# Design review: a nanobody against an Oceanobacillus DUF2624 family protein

The target, a DUF2624 family protein from Oceanobacillus: MSVILKEIIKNKMKQLRKEELLYYSNQYGITLTETEAKHILKYIHENDFDIFSLQEIDKLHKKIAEITNHATANKAKNLFLQIITAYGLENYFQ

The starting nanobody (VHH): QVQLVESGGGLVQAGASLRLSCAASGSISDDSPYALGWYRQAPGKQRELVAAIYNSSGSTNYADSVKGRFTISRDRAKNMVYLQMNSLKPEDTAVYYCNFFALSPKRVGRSWGQGTQVTVSS

In silico complex, binder last:
Amino acid sequence: MSVILKEIIKNKMKQLRKEELLYYSNQYGITLTETEAKHILKYIHENDFDIFSLQEIDKLHKKIAEITNHATANKAKNLFLQIITAYGLENYFQ
Amino acid sequence: QVQLVESGGGLVQAGASLRLSCAASGSISDDSPYALGWYRQAPGKQRELVAAIYNSSGSTNYADSVKGRFTISRDRAKNMVYLQMNSLKPEDTAVYYCNFFALSPKRVGRSWGQGTQVTVSS
Repeated sequence: MSVILKEIIKNKMKQLRKEELLYYSNQYGITLTETEAKHILKYIHENDFDIFSLQEIDKLHKKIAEITNHATANKAKNLFLQIITAYGLENYFQ
Repeated sequence: QVQLVESGGGLVQAGASLRLSCAASGSISDDSPYALGWYRQAPGKQRELVAAIYNSSGSTNYADSVKGRFTISRDRAKNMVYLQMNSLKPEDTAVYYCNFFALSPKRVGRSWGQGTQVTVSS
């Protein structure tokens, strides 16, 4: 994956709005309250992390579980795994 | 560590069917999401995803080139993954690899089988 693609994804994460998170999570069978979505976005916006870092993914997973529950966090991780394999992104993870 | 062994490849004529099998063994935990899948590599080309099945949802994903012709399935009791390949075309000729993929906190958990050759003659 090019450095340009990583930057595009990073910028989209920084610009993600609460309404978008609620809409897309619901479309993929992940139900969030407005409060949960707000807290997840606060974490994402406050952290300048490499989304392709295993450590950062693990931290995000734990944060989502803390804000919501383990089942919801696992659904989010499964969706991320599906996206990675669908777009051939496996080799970009450290 | 996950170990994968493929079988079922061969030489067939265009239009025929083949079923590939993959025996999975080793430490596979259903506590976290993972994918089992089939990739293929034709001579001079990069390895590409053919089909995947995900443990958490049971959902599947297919490359556009095989949609409607190939079906991935899993027998959890036997730890088997199958790829039913129908209406085979010469462009399906490749070495087919079974794959395990998971994201763990310490490393990418990824295992490949040895590959099985599928050759489709016109």

The site was largely helical. It combined the target's hydrophobic L54, F80, L81, I84 and F93 with polar and charged residues, including D58, N74, K77, N78, Q82, T85 and E90. Of these, E90 and F93 lay in a loop region. At the start, the nanobody's CDR1 met K77 and N78, CDR2 met N78, Q82 and T85, and CDR3 covered the hydrophobic group and reached D58 and E90.

Numbering is sequential along each chain and follows no antibody scheme. All structures were predicted, and every change in binding was calculated from them, not measured. Each round made one or more replacements in the baseline, the best design up to that point.

## Round 1: Y34L

Y34L, in CDR1, scored far below the baseline. The tyrosine had only grazed the target's L81, yet the leucine variant could not be placed reliably on the target. So slight a contact does not explain the loss, and Y34 may instead have supported the shape of its own loop.

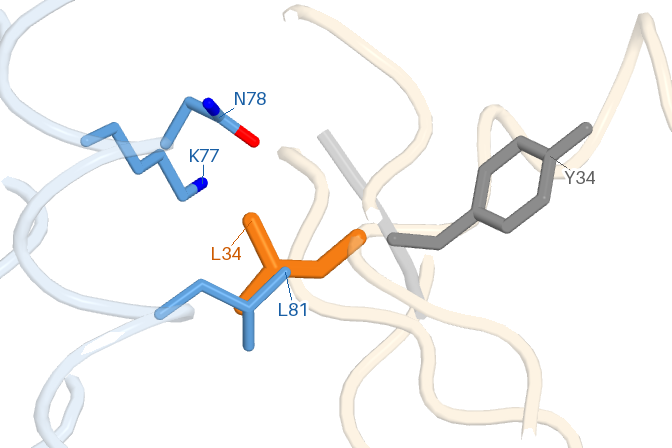
Y34L laid onto the earlier design's pose, with the old side chain gray, the new one orange and target residues K77, N78 and L81 blue. Throughout, dashed lines are the polar contacts of just the one model drawn; only those that persist from model to model count as bonds in the text.

## Round 2: L103F

The calculation disfavored L103F, in CDR3. Leucine had rested against the target's L54, F80 and F93 and formed a backbone hydrogen bond to K77. Phenylalanine kept F80 and F93 and added L81, which the binder's A35 now also reached, but it lost L54 and the hydrogen bond. The larger, rigid ring probably sat differently in this hydrophobic patch and displaced the backbone.

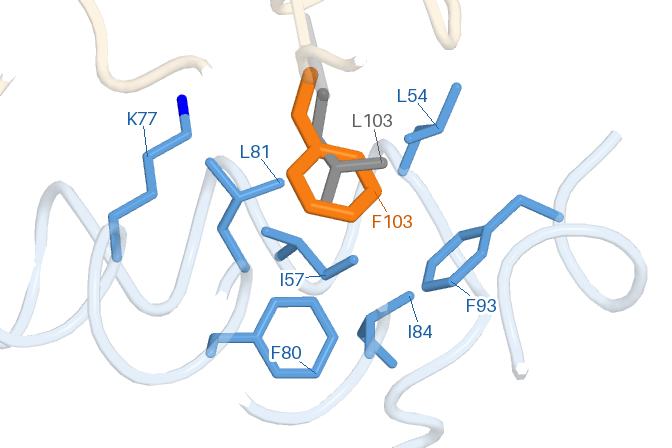
L103F among target residues L54, K77, F80, L81, I84 and F93.

## Round 3: L103M

L103M, at the same CDR3 position, scored below the baseline. Methionine preserved leucine's contacts with the target's L54, F80 and F93 and added L81, but the backbone hydrogen bond to K77 again disappeared. Hydrophobicity alone seemed insufficient: leucine's compact, branched shape may have filled the patch while leaving the backbone in position to bond.

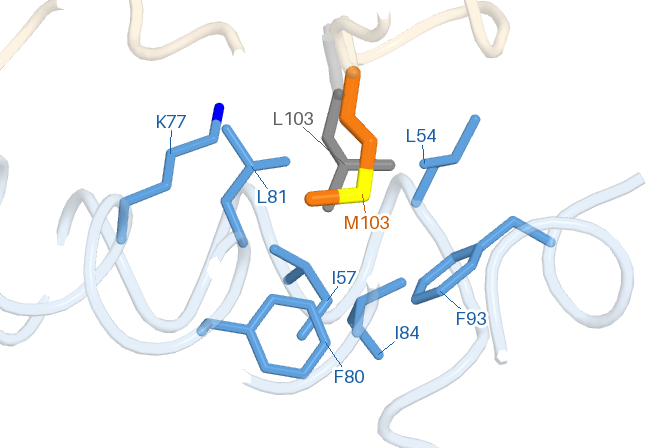
L103M among target residues L54, K77, F80, L81, I84 and F93.

## Round 4: S56Q

S56Q, in CDR2, scored about level with the baseline and was not kept. Serine and glutamine both lay against the target's N78. The longer polar side chain was accommodated, but its amide found no new partner.

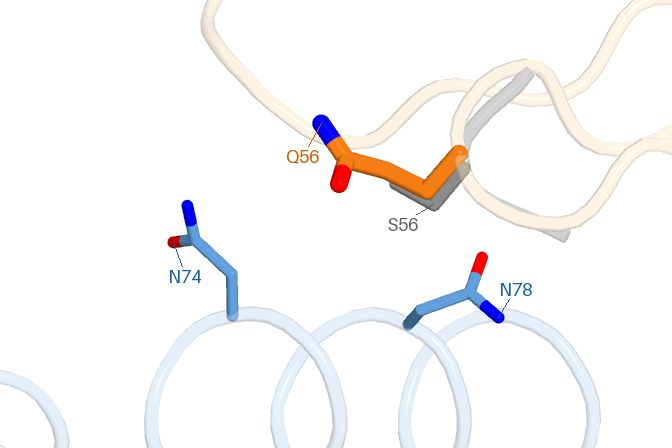
S56Q beside target residues N74 and N78.

## Round 5: D31Q+P33L

The CDR1 pair D31Q+P33L was strongly disfavored. The binder's D31 had been in marginal contact with the target's N74, while P33 had sat against K77 and N78. No dependable pose emerged for the variant. Proline restricts the backbone, so replacing it may have loosened the loop, but that effect could not be separated from the loss of D31's charge.

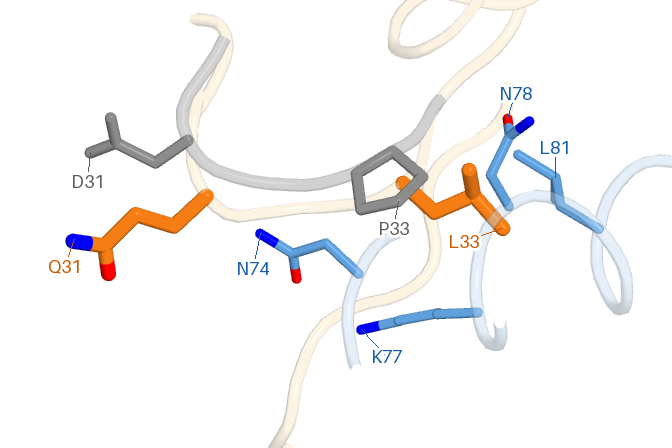
D31Q+P33L laid onto the earlier design's pose, near target residues N74, K77, N78 and L81.

## Round 6: S59T+P105S

S59T+P105S, in CDR2 and CDR3 respectively, scored above the baseline and replaced it. Proline 105 had simply leaned on the target's D58. Serine hydrogen-bonded to D58 through both backbone and side chain, and also met the target's L54 and Q55. At binder position 59, a hydrogen bond to the target's Q82 dwindled to a light touch.

Elsewhere, the binder's A35, Y39 and L103 gained packing against the target's L81, E90 and I84 respectively, while V108 lost it with F93. Serine offers a carboxylate the backbone NH and hydroxyl that proline lacks, a plausible source of the gain, although neither replacement was tested alone.

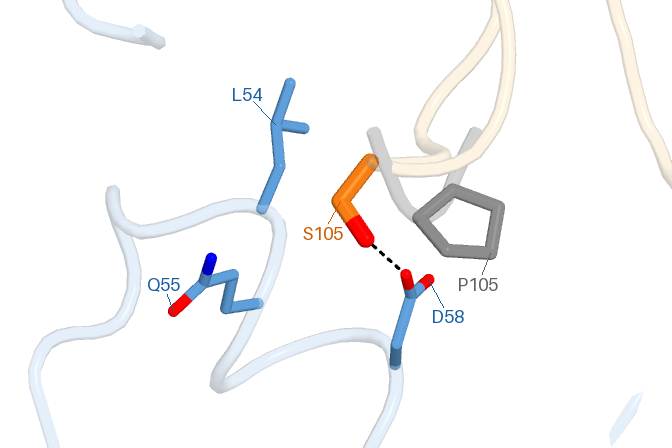
P105S beside target residues L54, Q55 and D58.

## Round 7: P33L+A35S

With P33L+A35S in CDR1, the design fell far below the new baseline. P33 had contacted the target's N74, K77 and N78, and A35 had met L81, but the variant's placement was too uncertain to assign contacts. A second large loss involving P33L cast suspicion on removing the proline, though a polar serine beside the target's leucine could also have contributed.

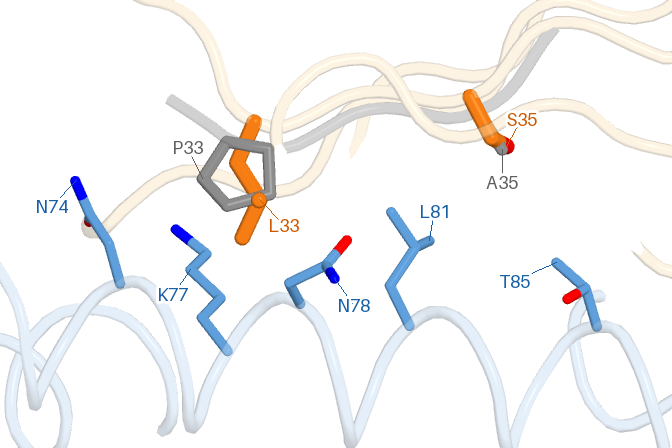
P33L+A35S laid onto the earlier design's pose, near target residues N74, K77, N78, L81 and T85.

## Round 8: K106R

The calculation was essentially indifferent to K106R, in CDR3, and the baseline stood. Lysine and arginine each only brushed the target's D58. The positive charge was conserved, and neither side chain formed a salt bridge there.

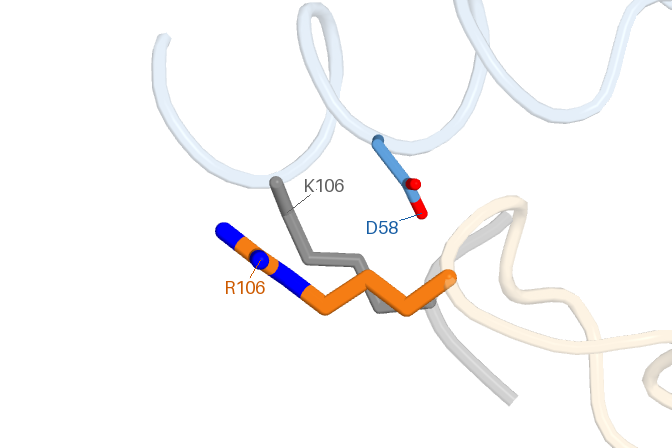
K106R near target residue D58.

## Round 9: Y34M+K106Y

Y34M+K106Y, spanning CDR1 and CDR3, scored far below the baseline. Both positions remained peripheral, with residue 34 skimming the target's L81 and residue 106 its D58, while the binder's S56 lost its packing against N78. These small changes hardly explained the size of the drop. The result agreed with round 1 in suggesting a structural role for Y34, but K106Y could have shared the cost.

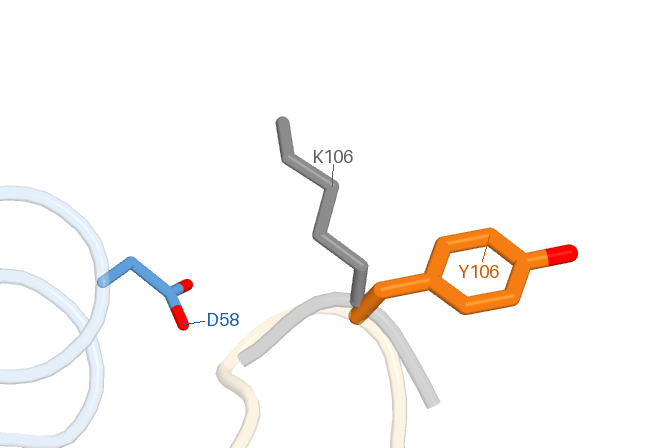
K106Y near target residue D58.

## Round 10: N61F+R110S

N61F+R110S, in CDR2 and CDR3, was disfavored by the calculation. Phenylalanine 61 settled against the target's A86, which asparagine had scarcely reached. Serine 110, however, made no stable contact, whereas arginine had lain along the target's E90 and hydrogen-bonded to N91. The added hydrophobic contact apparently did not repay the loss of a long, positive side chain beside a glutamate.

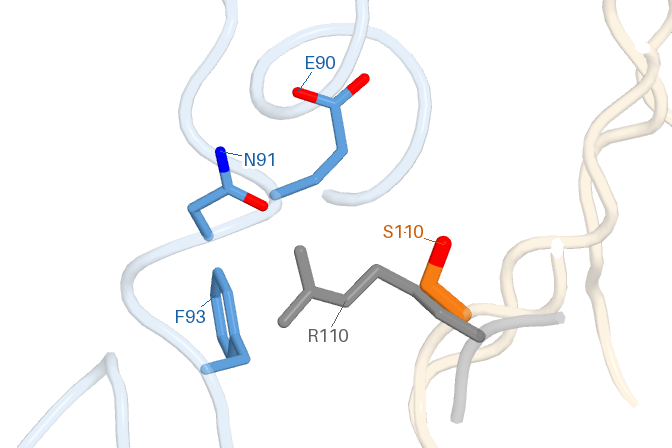
R110S near target residues E90, N91 and F93.

## Round 11: Y54F+S104T

The calculation strongly disfavored Y54F+S104T, in CDR2 and CDR3. The binder's Y54 had pressed against the target's L81 and Q82 and hydrogen-bonded to T85, while S104 had made only faint contact with the target's L54, D58 and K77. The variant had no reliable pose. Phenylalanine lacks tyrosine's hydrogen-bonding hydroxyl, and threonine adds a branch next to the binder's L103, so either change could have been responsible.

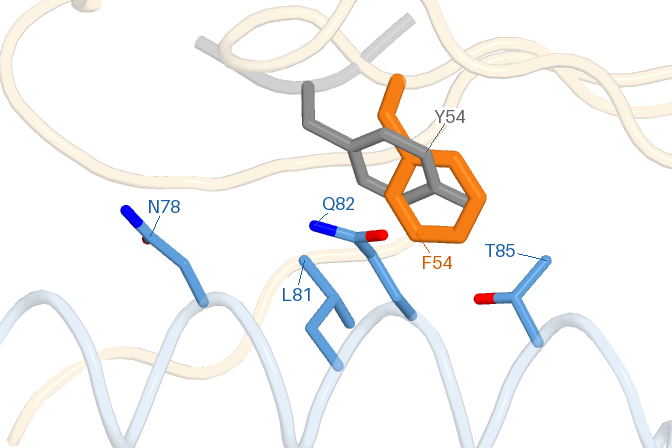
Y54F beside target residues N78, L81, Q82 and T85.

## Round 12: N55S

N55S, in CDR2, scored far below the baseline. Asparagine had no persistent target contact, and serine just reached the target's N78. The losses appeared in other loops: the binder's A35 left L81, L103 left I84, and S105 lost its backbone hydrogen bond to D58. N55 may therefore have held CDR2 in a shape that helped seat the whole nanobody.

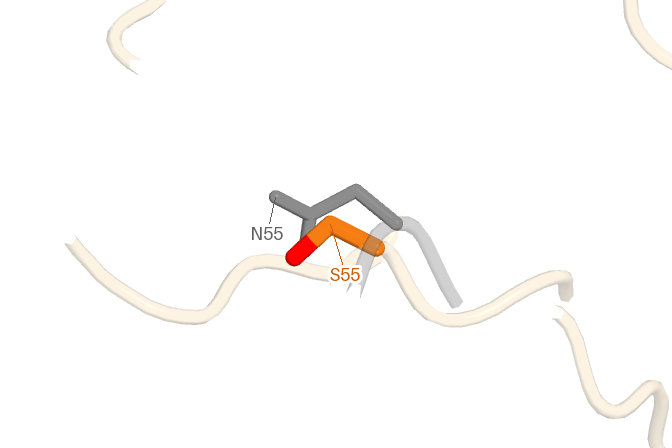
N55S, with no target residue close enough to be drawn.

## Round 13: Y34V+L103A

Y34V+L103A, in CDR1 and CDR3, was heavily disfavored. L103 had bonded through its backbone to the target's K77 and nestled among F80, L81, I84 and F93, while Y34 lay at the fringe of L81. The variant could not be positioned with confidence. Alanine was probably too short to cover the hydrophobic patch, but replacing Y34 had already been costly by itself, so the blame could not be apportioned.

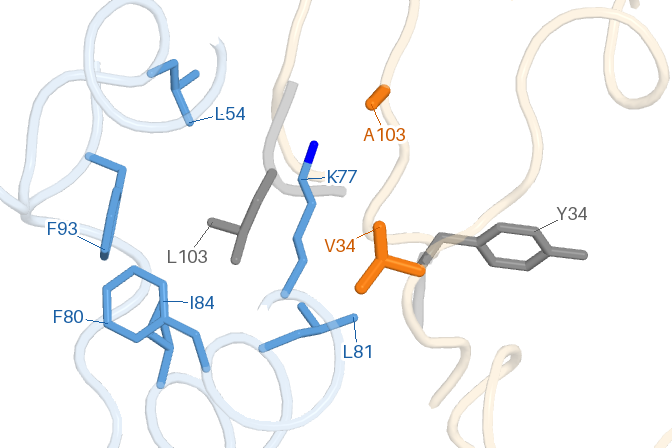
Y34V+L103A laid onto the earlier design's pose, near target residues L54, K77, F80, L81, I84 and F93.

## Round 14: R110S

On its own, the CDR3 replacement R110S scored below the baseline. The contacts with the target's E90 and N91 vanished, and new packing between the binder's F101 and the target's F93 did not compensate. Removing this arginine was thus enough to produce a loss like that in round 10, probably because serine had neither its reach nor its charge.

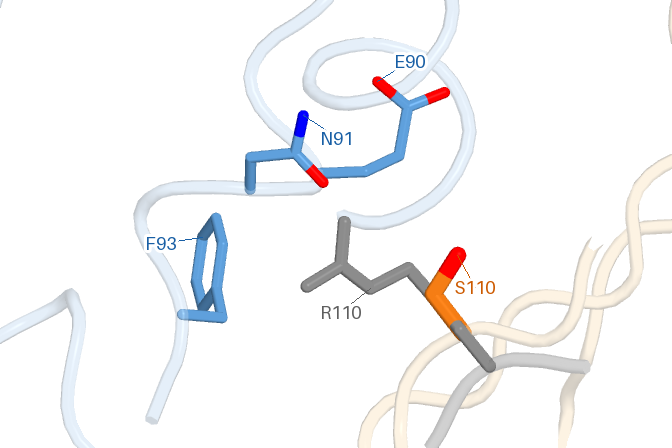
R110S near target residues E90, N91 and F93.

## Round 15: G109E

G109E, in CDR3, was favored by the calculation and joined S59T+P105S in the baseline. Neither glycine nor glutamate held a lasting contact with the target. The changes instead clustered around the target's N78, which gained backbone hydrogen bonds from the binder's Y34 and N55 and packing from Y54, while losing packing from P33. The binder's A35 and Y39 also stopped packing against L81 and E90 respectively.

The benefit appeared indirect. Replacing a flexible glycine may have restrained CDR3 and adjusted how the nanobody sat, although the contacts did not establish this.

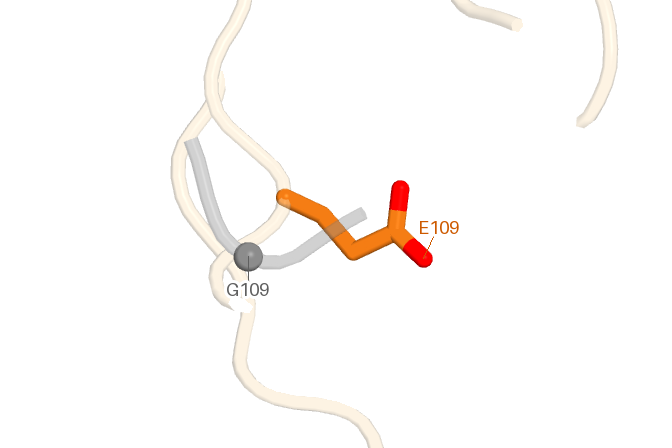
G109E, with no target residue close enough to be drawn.

## Round 16: T59S+S105E

T59S+S105E, in CDR2 and CDR3, roughly tied with the baseline and was not carried forward. In this background, threonine and serine at position 59 both hydrogen-bonded to the target's Q82. S105 now rested on the target's D58 without its earlier hydrogen bonds, and glutamate kept that contact while bringing like charges close together. The expected repulsion produced no clear net penalty, which cautioned against treating the serine's bonds in round 6 as essential.

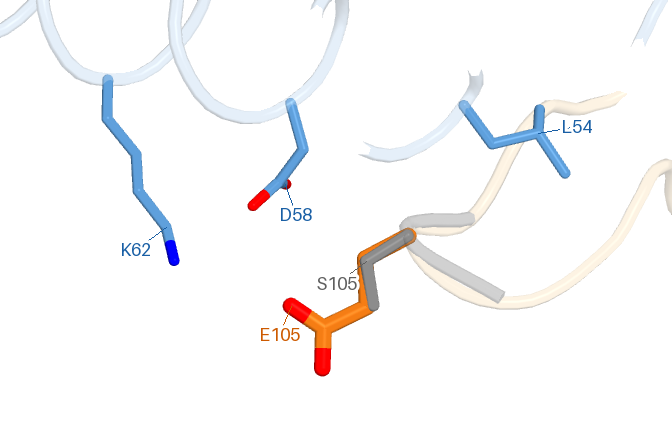
S105E near target residues L54, D58 and K62.

## Round 17: L103R

L103R, in CDR3, scored far below the baseline. Leucine had fitted against the target's L54, F80, L81 and F93 with its backbone bonded to K77, whereas the arginine variant yielded no trustworthy pose. A long, charged side chain was probably costly to bury among hydrophobic residues, particularly beside a lysine.

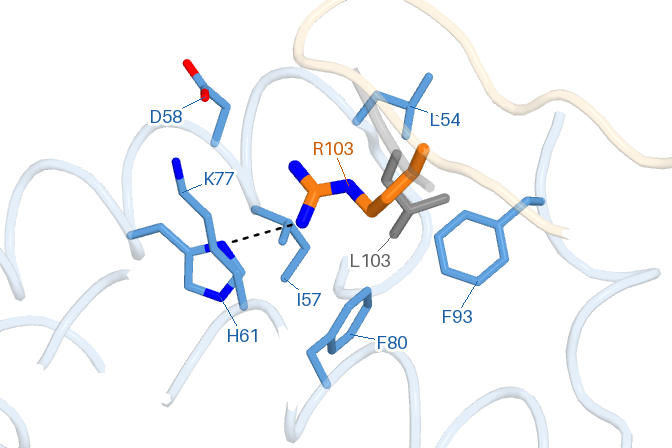
L103R among target residues L54, D58, K77, F80 and F93.

## The final design

The best design carried S59T+P105S+G109E and scored far above the starting nanobody. Its interface was predicted with moderate confidence.

Final sequence: QVQLVESGGGLVQAGASLRLSCAASGSISDDSPYALGWYRQAPGKQRELVAAIYNSSGTTNYADSVKGRFTISRDRAKNMVYLQMNSLKPEDTAVYYCNFFALSSKRVERSWGQGTQVTVSS

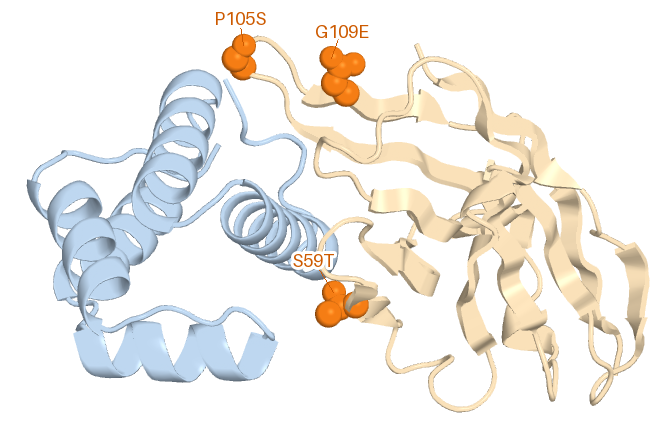
The whole final complex, with the target pale blue, the binder pale orange and the side chains that differ from the start as orange spheres.

## What the predictions favor for this target

At the hydrophobic center, the predictions favored leucine at binder position 103, covering the target's L54, F80, L81 and F93 while its backbone bonded to K77. Phenylalanine and methionine scored lower, and arginine far lower. The binder's F101 covered the adjoining L81, I84 and T85, but was never varied.

Around that center, the modelled interface relied on polar partners. The binder's Y54 hydrogen-bonded to T85, Y39 to E90, and serine or threonine at 59 to Q82, while backbone groups of CDR1 and CDR2 gathered around N78. Beside the target's E90, the long, positive R110 was preferred to serine. S105 was favored together with T59, and glutamate was favored over glycine at 109 despite making no steady contact. The polar exchanges S56Q and K106R were tolerated without benefit.

The predictions argued against assuming that a residue with little target contact is free to change, since Y34L and N55S each caused a large loss alone. The binder's P33 and Y54 also looked worth preserving, although that evidence came only from paired replacements.